Designing a nanobody against an archaeal DUF3368 protein

How does a binder grip a surface that is both greasy and charged? Our target, a DUF3368 domain-containing protein from Euryarchaeota, offers a largely helical site where aromatic and aliphatic side chains lie among acids and bases. Covering the greasy parts risks stripping water from the charges beside them.

Here is the target: MLVFDATPLIYLAKVGKLHLIGNISEKKVIPASVFEEVVVKGKEAGKTDALIIERLIEQGVFQVTEVKETDAHRELMKNKKLSKADVEVLALAKVEDGFAIVDEDYARWVAEVEDIKCGGTIYLIFSLLEKGVITKREAREIVDGIIEKGWFCSTDLYARILRRLEEKYH

And here is the starting nanobody: QVQLQESGGGLVQAGGSLRLSCAASGSISGIFRDGWYRQAPGKEREFVAAIDFLLFENYADSVKGRFTISRDNAKNTVYLQMNSLKPEDTAVYYCAVRRMPSSSKKYWGQGTQVTVSS

Backbone model:
Amino acid sequence: MLVFDATPLIYLAKVGKLHLIGNISEKKVIPASVFEEVVVKGKEAGKTDALIIERLIEQGVFQVTEVKETDAHRELMKNKKLSKADVEVLALAKVEDGFAIVDEDYARWVAEVEDIKCGGTIYLIFSLLEKGVITKREAREIVDGIIEKGWFCSTDLYARILRRLEEKYH
Amino acid sequence: QVQLQESGGGLVQAGGSLRLSCAASGSISGIFRDGWYRQAPGKEREFVAAIDFLLFENYADSVKGRFTISRDNAKNTVYLQMNSLKPEDTAVYYCAVRRMPSSSKKYWGQGTQVTVSS
């Protein structure tokens, strides 16, 4: 199970590549709070990425899920630095032994401390590359495209992404 | 399938150093996260260090500043440099790896013994 936060959905939709996630065999889940943010509020703001995300949900690529209160959910709620959406993503990933798909540094650090499997937008791009869904050139174009649309990427992270793309064994 | 072979364990005096190696067989494409774990007798296995596919490093607080994880992608080998060793570092050390695109399965090595005498 892959449990999606807002940022990966938004930026992959903005570059017209979110549909490629349908080639990943794991169940793709959007918590209800994330759906509210990226589809409901995104449509109210007139964002075209919201329409793309909604269409892929209607096509069954992603499933919207209500996140039940579990012990993991209650413990994560105690963390004042986590948003409601972050808590739902991390709690569902923990309970289902799934993968949290988040880009925000603090949420990723909490996932590490809680032994929750975690990756970001870059993990998804490299997963598509590893499956042969995209070429290295296409992976580079997606990375550059999301950065151009406003995805936050430090100089250090960008250099590491490029170095990883240039390695012969993948 | 991935097969893992640890080496570099042994007996060392407190304050000494060891370098552990974990050689992986199989495809080196799809590396997600390589890590080191340790288990002392009668205790639960604990996280020591990890390195991801972008070479970001993470350490347990108990080893920060003393241990360094690294990876040689050409050799498909992950290393743990252990400096300023303490008797509390005595354990069986395991490497573990996860692969892309599905990183749900963790593959474990057989373990290597590290003993730190006082």

Every structure and binding effect we discuss is computed, and none is measured. Numbering runs sequentially along each chain, without antibody conventions. Mutations are always in the binder, and each design is compared with the parent sequence, the best so far.

1. We begin with Phe32Ile/Ser102Lys. In CDR1, Phe32 rests against target Phe99 and Tyr123; in CDR3, Ser102 hydrogen-bonds to target Glu26. This binder is predicted to underperform the parent sequence by far. No reliable binding pose emerges, so contacts cannot tell us why.

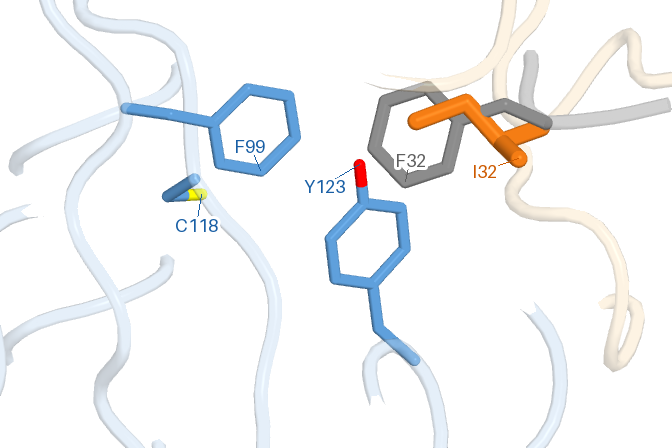
Phe32Ile near target Phe99 and Tyr123, with the old side chain gray, the new one orange and target residues blue. Each close-up shows one of several predicted models, with close polar atoms joined by dashes; a bond that most other predictions lack is treated as absent in the text.

2. Next is Arg33Thr/Asn58Tyr/Arg98Tyr. Arg33 forms a salt bridge with target Glu112, which Asn58 also touches, while Arg98 lies against target Lys117. With these mutations, the binder is expected to bind better, and we carry them forward. Thr33 gives up the bridge, but Tyr58 in CDR2 adds contact with target Trp109. Tyr98 lies against target Phe99 and Lys117 and hydrogen-bonds to Glu112 and the Cys118 backbone. Replacing charge repulsion with packing and polar bonds plausibly helps.

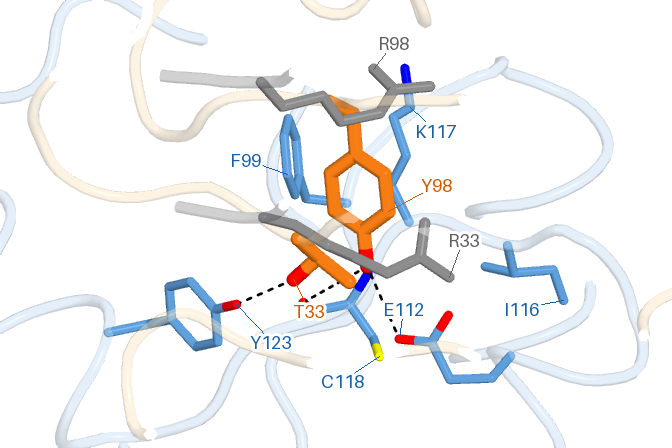
Arg98Tyr and Arg33Thr near target Phe99, Glu112, Lys117 and Cys118.

3. Consider Ile31Leu/Leu55Ala/Tyr98Asp. Ile31 touches target Tyr123, Phe126 and Ser127, Leu55's backbone bonds to target Arg160, and Tyr98 sits as just described. The predicted effect on binding is detrimental. Leu31 and Ala55 preserve those contacts, but Asp98 keeps only target Lys117, making the lost tyrosine the likeliest cause.

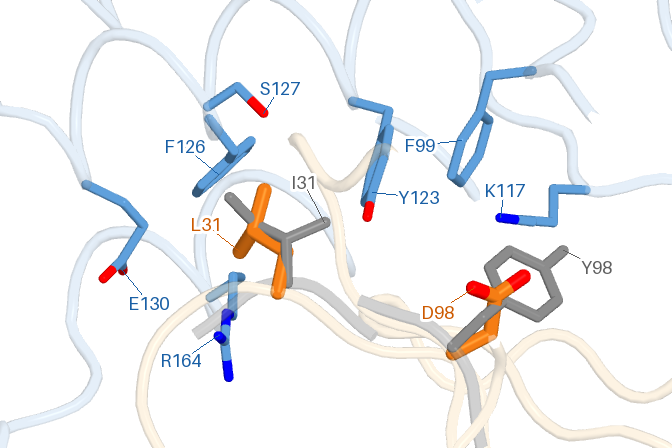
Ile31Leu and Tyr98Asp near target Phe99, Lys117, Tyr123 and Phe126.

4. Now take Phe32Asn/Arg99Tyr. Phe32 by now has no stable partner, and Arg99 only grazes target Phe99. The model says this pair likely enhances binding, so it joins the parent sequence. Neither new side chain makes firm contact. Binder Ser29 regains a hydrogen bond to target Glu130, but the contacts offer little explanation.

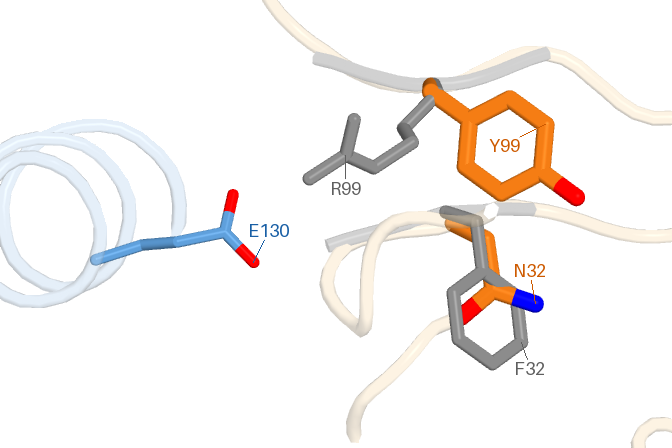
Arg99Tyr and Phe32Asn, shown with target Glu130.

5. Ser29Ala/Tyr98Asp changes that serine and the tyrosine bonded to target Glu112 and Cys118. This binder is predicted to fall far below the parent sequence. All those hydrogen bonds disappear, and binder Ile31 leaves target Tyr123 and Phe126. A short acid probably cannot replace the ring, even beside a lysine.

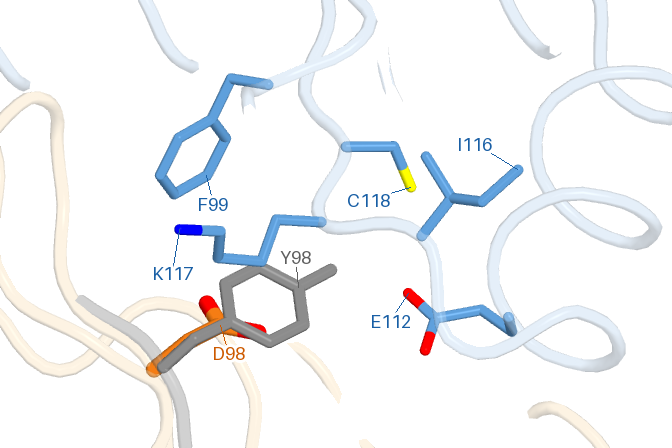
Tyr98Asp near target Phe99, Glu112, Lys117 and Cys118.

6. In Leu55Val/Tyr99Pro/Lys106Glu, Leu55 bonds through its backbone to target Arg160, Tyr99 skims target Phe99 and Tyr123, and Lys106 pairs with target Asp115. If we make these mutations, predicted binding is much worse. Val55 keeps the backbone bond, but Glu106 forfeits the salt bridge. Charge reversal may be responsible, or proline may distort CDR3.

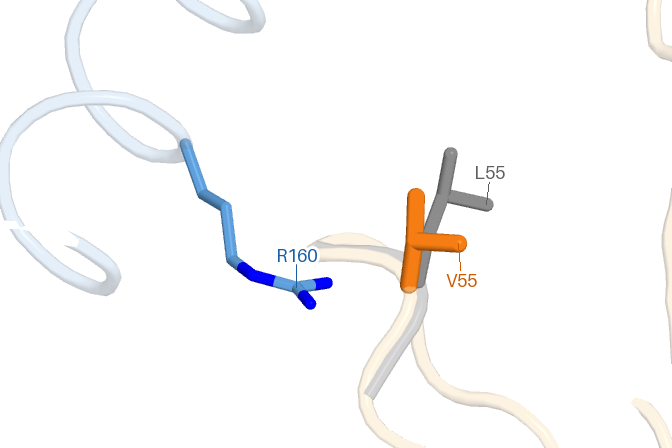
Leu55Val beside target Arg160.

7. We turn to Gly30Thr/Pro101Leu/Ser103Pro. Gly30's backbone bonds to target Arg164, Pro101 touches target Leu2, Ile24, Tyr123 and Ser127, and Ser103 brushes target Glu26. The computed effect is favorable, and this becomes the parent sequence. Thr30 hydrogen-bonds to target Glu130 through backbone and side chain. Leu101 lies along target Ser127, Glu130 and Lys131, while Pro103 settles against Leu2, Glu26, Phe99 and Tyr123. The loops seem to fit more broadly, though we cannot credit any single mutation.

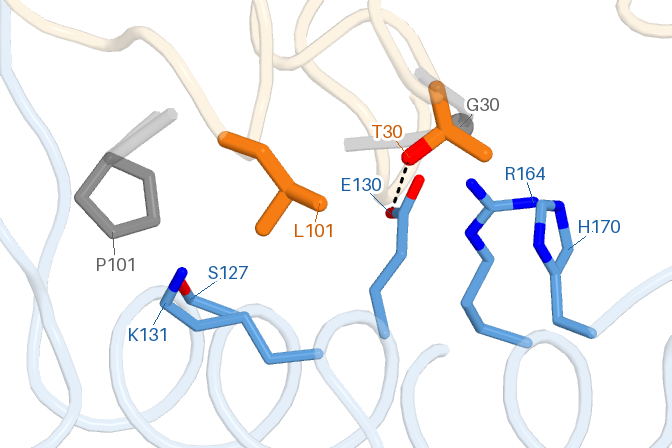
Pro101Leu and Gly30Thr near target Ser127, Glu130, Lys131 and Arg164, with the old binder laid onto the new pose.

8. Tyr98Ile/Leu101Arg alters the tyrosine between target Phe99 and Glu112, and the leucine along target Glu130 and Lys131. According to the model, it likely diminishes binding. Ile98 still packs but cannot hydrogen-bond, and Arg101 hardly reaches target Glu130. A nearby opposite charge apparently does not guarantee a salt bridge.

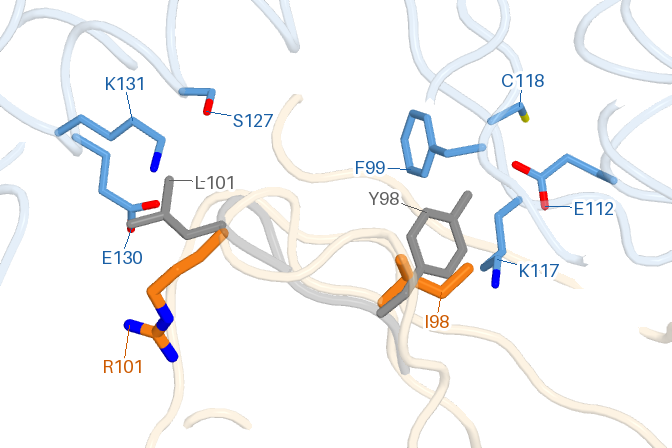
Tyr98Ile and Leu101Arg near target Glu112, Lys117, Glu130 and Lys131.

9. For Phe56Trp/Tyr58Arg/Tyr98Ser, recall that Tyr58 touches target Trp109 and Glu112, and Tyr98 target Phe99 and Lys117; Phe56 covers target Leu157 and Arg160. This binder is predicted to underperform the parent sequence. Trp56 adds target Asp156, but Arg58 leaves Trp109 and approaches the like-charged Arg108. Ser98 has no lasting partner. Repulsion and lost packing may both contribute.

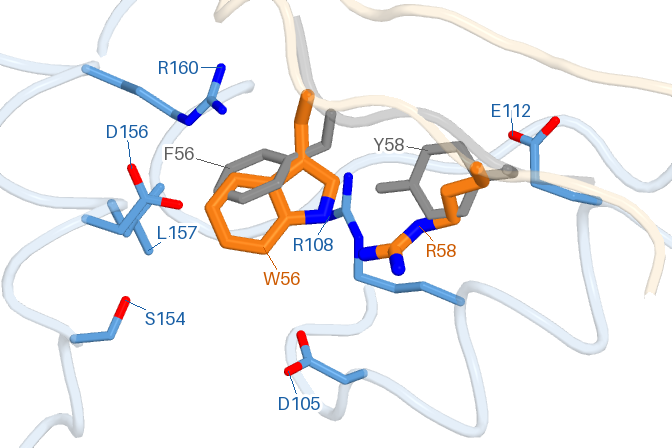
Phe56Trp and Tyr58Arg near target Arg108, Glu112, Leu157 and Arg160.

10. Next comes Leu55Trp/Tyr98Asp/Met100Tyr. Leu55 bonds to target Arg160, Tyr98 to Glu112 and Cys118, and Met100 spans target Tyr123, Phe126, Ser127 and Glu130. With these mutations, we expect much worse binding. Trp55 reaches target Arg163, Arg164 and Glu167, and Tyr100 keeps most of methionine's partners. Those contacts seemingly cannot offset Asp98, again left with only target Lys117.

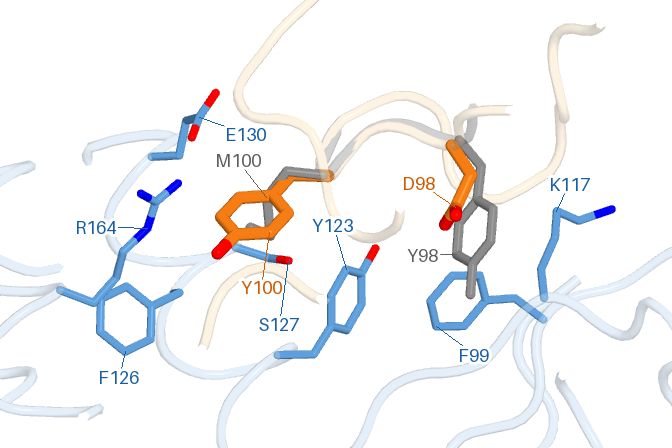
Met100Tyr and Tyr98Asp near target Lys117, Tyr123, Phe126 and Glu130.

11. Thr30Val/Phe56Thr/Tyr98Phe changes residues bonded to target Glu130 (Thr30), resting on target Leu157 (Phe56) and bonded to target Glu112 and Cys118 (Tyr98). The predicted effect is strongly detrimental. Val30 loses its bonds to Glu130, and Thr56 trades packing for a hydrogen bond to target Arg160. Phe98 packs like tyrosine but makes no hydrogen bonds. The missing hydroxyls probably matter, although neither is tested alone.

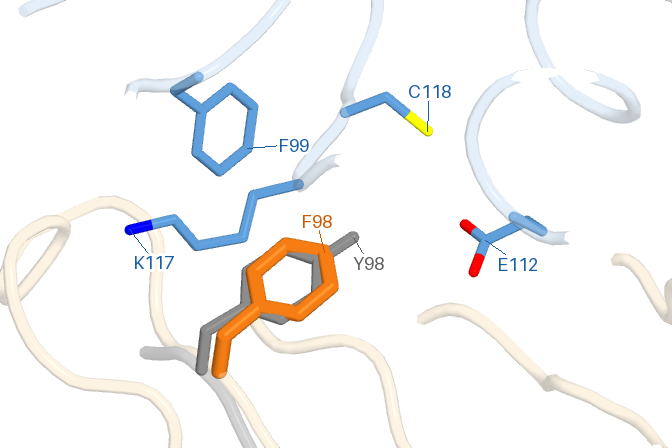
Tyr98Phe near target Phe99, Glu112, Lys117 and Cys118.

12. In Asn32Phe/Leu101Gly, Asn32 starts against target Tyr123, and Leu101 against target Ser127, Glu130 and Lys131. The model says this likely diminishes binding greatly. Phe32 adds target Phe99, Cys118 and Gly119, yet binder Tyr98 loses its bond to Glu112, and Gly101 scarcely touches anything. The ring may crowd its neighbor while glycine loosens the loop.

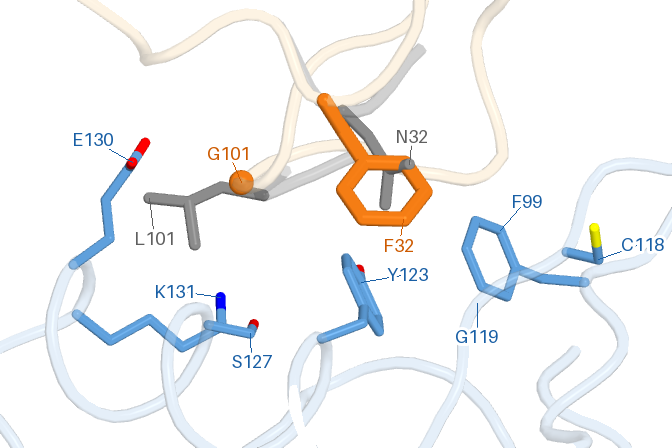
Asn32Phe and Leu101Gly near target Phe99, Tyr123, Glu130 and Lys131.

13. Consider Tyr98Trp/Ser104Gln/Lys106Leu. Tyr98 bonds to target Glu112 and Cys118, Ser104 to the target's Met1 backbone, and Lys106 to target Asp115. This binder is predicted to trail the parent sequence badly. All those polar links vanish, which probably explains the drop, and Trp98 retains only target Phe99.

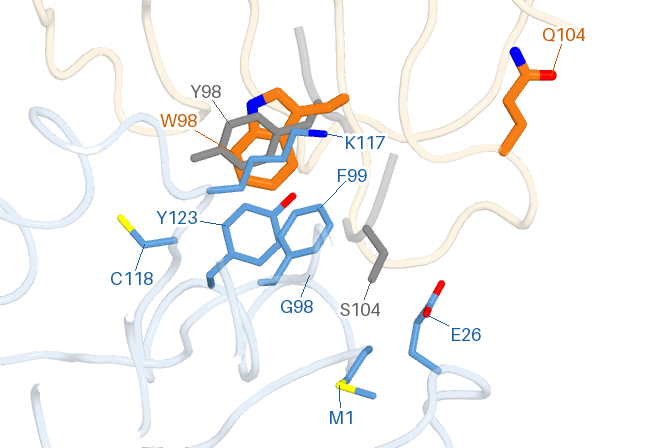
Tyr98Trp and Ser104Gln near target Met1, Phe99, Lys117 and Cys118.

14. Now try Leu54Tyr/Phe56Tyr/Ser104Arg. Leu54 lies against target Arg160, Ile161 and Arg164, Phe56 covers Leu157 and Arg160, and Ser104 bonds to Met1. If these mutations are made, modelled binding is worse. Yet Tyr56 gains hydrogen bonds to target Asp156 and Leu157, and Arg104 a salt bridge to Glu26. Tyr54 reaches target Ile122 while binder Phe53 loses Ile122 and Tyr123, suggesting that the larger side chain displaces its neighbor.

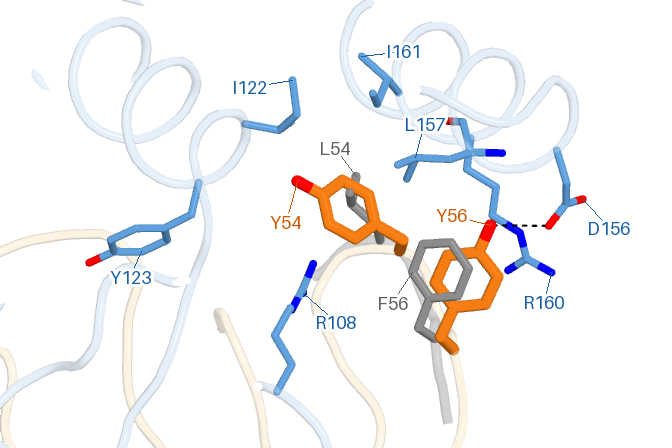
Leu54Tyr and Phe56Tyr near target Ile122, Asp156, Leu157 and Arg160.

15. Phe56Ile/Met100Ile replaces the ring over target Leu157 and Arg160, and the methionine across target Tyr123 and Phe126. The predicted effect is about neutral, so the parent sequence stays. Ile56 makes only glancing contact, while Ile100 keeps most of methionine's packing and its backbone bond to Tyr123. Both positions appear to tolerate another hydrophobic side chain.

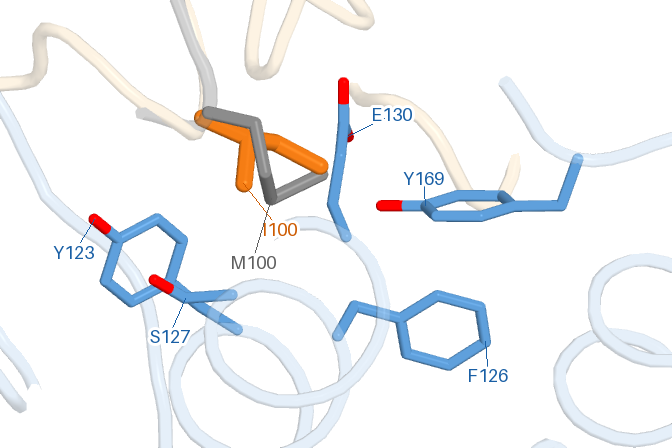
Met100Ile near target Tyr123, Phe126, Ser127 and Glu130.

16. With Pro103Ser/Ser104Gly, we change the proline against target Leu2, Glu26, Phe99 and Tyr123, and the serine bonded to target Met1. From the model, this likely weakens binding. Ser103 only brushes Glu26, and Gly104's backbone bonds to target Lys117 instead. Lost packing and a floppier loop are plausible reasons.

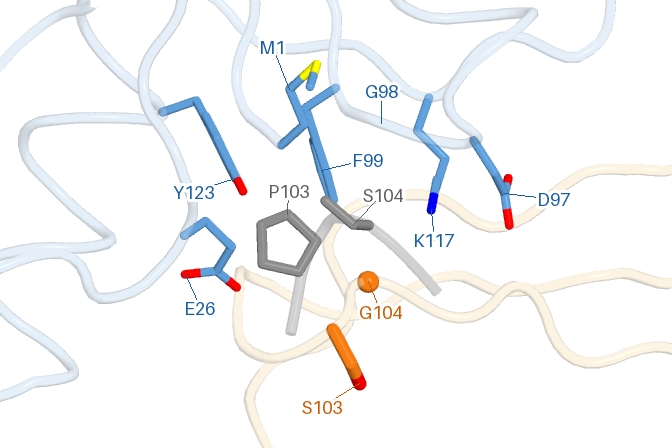
Ser104Gly and Pro103Ser near target Met1, Glu26, Phe99 and Lys117.

17. In Thr33Ile/Leu54Phe/Leu101Val, Thr33 grazes target Glu112, Leu54 rests on Arg160, Ile161 and Arg164, and Leu101 on Ser127, Glu130 and Lys131. This binder is predicted to fare far worse than the parent sequence. Ile33 meets target Tyr123 and Phe54 spreads widely, but binder Phe53 again loses target Ile122, and Val101 falls short of its partners. Crowding at position 54 and a gap at 101 could both contribute.

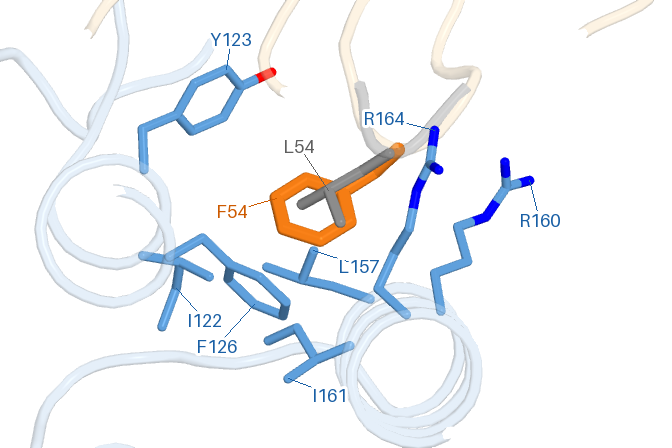
Leu54Phe near target Ile122, Phe126, Leu157 and Ile161.

Design 7 is therefore the best overall, predicted to bind far better than the start. It carries Gly30Thr/Phe32Asn/Arg33Thr/Asn58Tyr/Arg98Tyr/Arg99Tyr/Pro101Leu/Ser103Pro.

Its sequence is: QVQLQESGGGLVQAGGSLRLSCAASGSISTINTDGWYRQAPGKEREFVAAIDFLLFEYYADSVKGRFTISRDNAKNTVYLQMNSLKPEDTAVYYCAVYYMLSPSKKYWGQGTQVTVSS

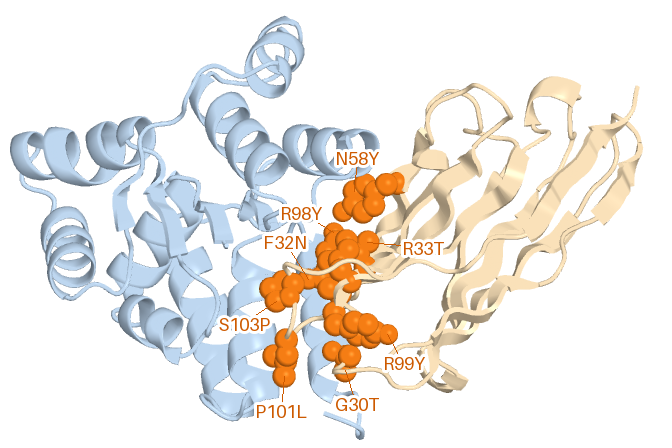
The final complex, with the target pale blue, the binder pale orange and side chains that differ from the start as orange spheres.

So what does this target want? Remembering that mutations always came in groups, the predictions favor tyrosine at binder position 98, with its ring against target Phe99 and Lys117 and hydrogen bonds to Glu112 and Cys118. Every design replacing it fares worse. They favor hydrophobic cover for target Ile122, Tyr123 and Phe126 from binder Phe53 and methionine or isoleucine at 100, with Leu54, Leu101 and Pro103 packing nearby and a hydrophobic residue at 56. Around that core, they favor binder Thr30 bonding to target Glu130, Tyr58 against target Trp109, and Lys106 paired with target Asp115.

They disfavor arginine near target Arg108 or Lys117, aromatic rings at binder position 54, and shrinking the side chains at 101 or 103. Above all, they discourage adding contacts at the expense of a neighbor that already fits.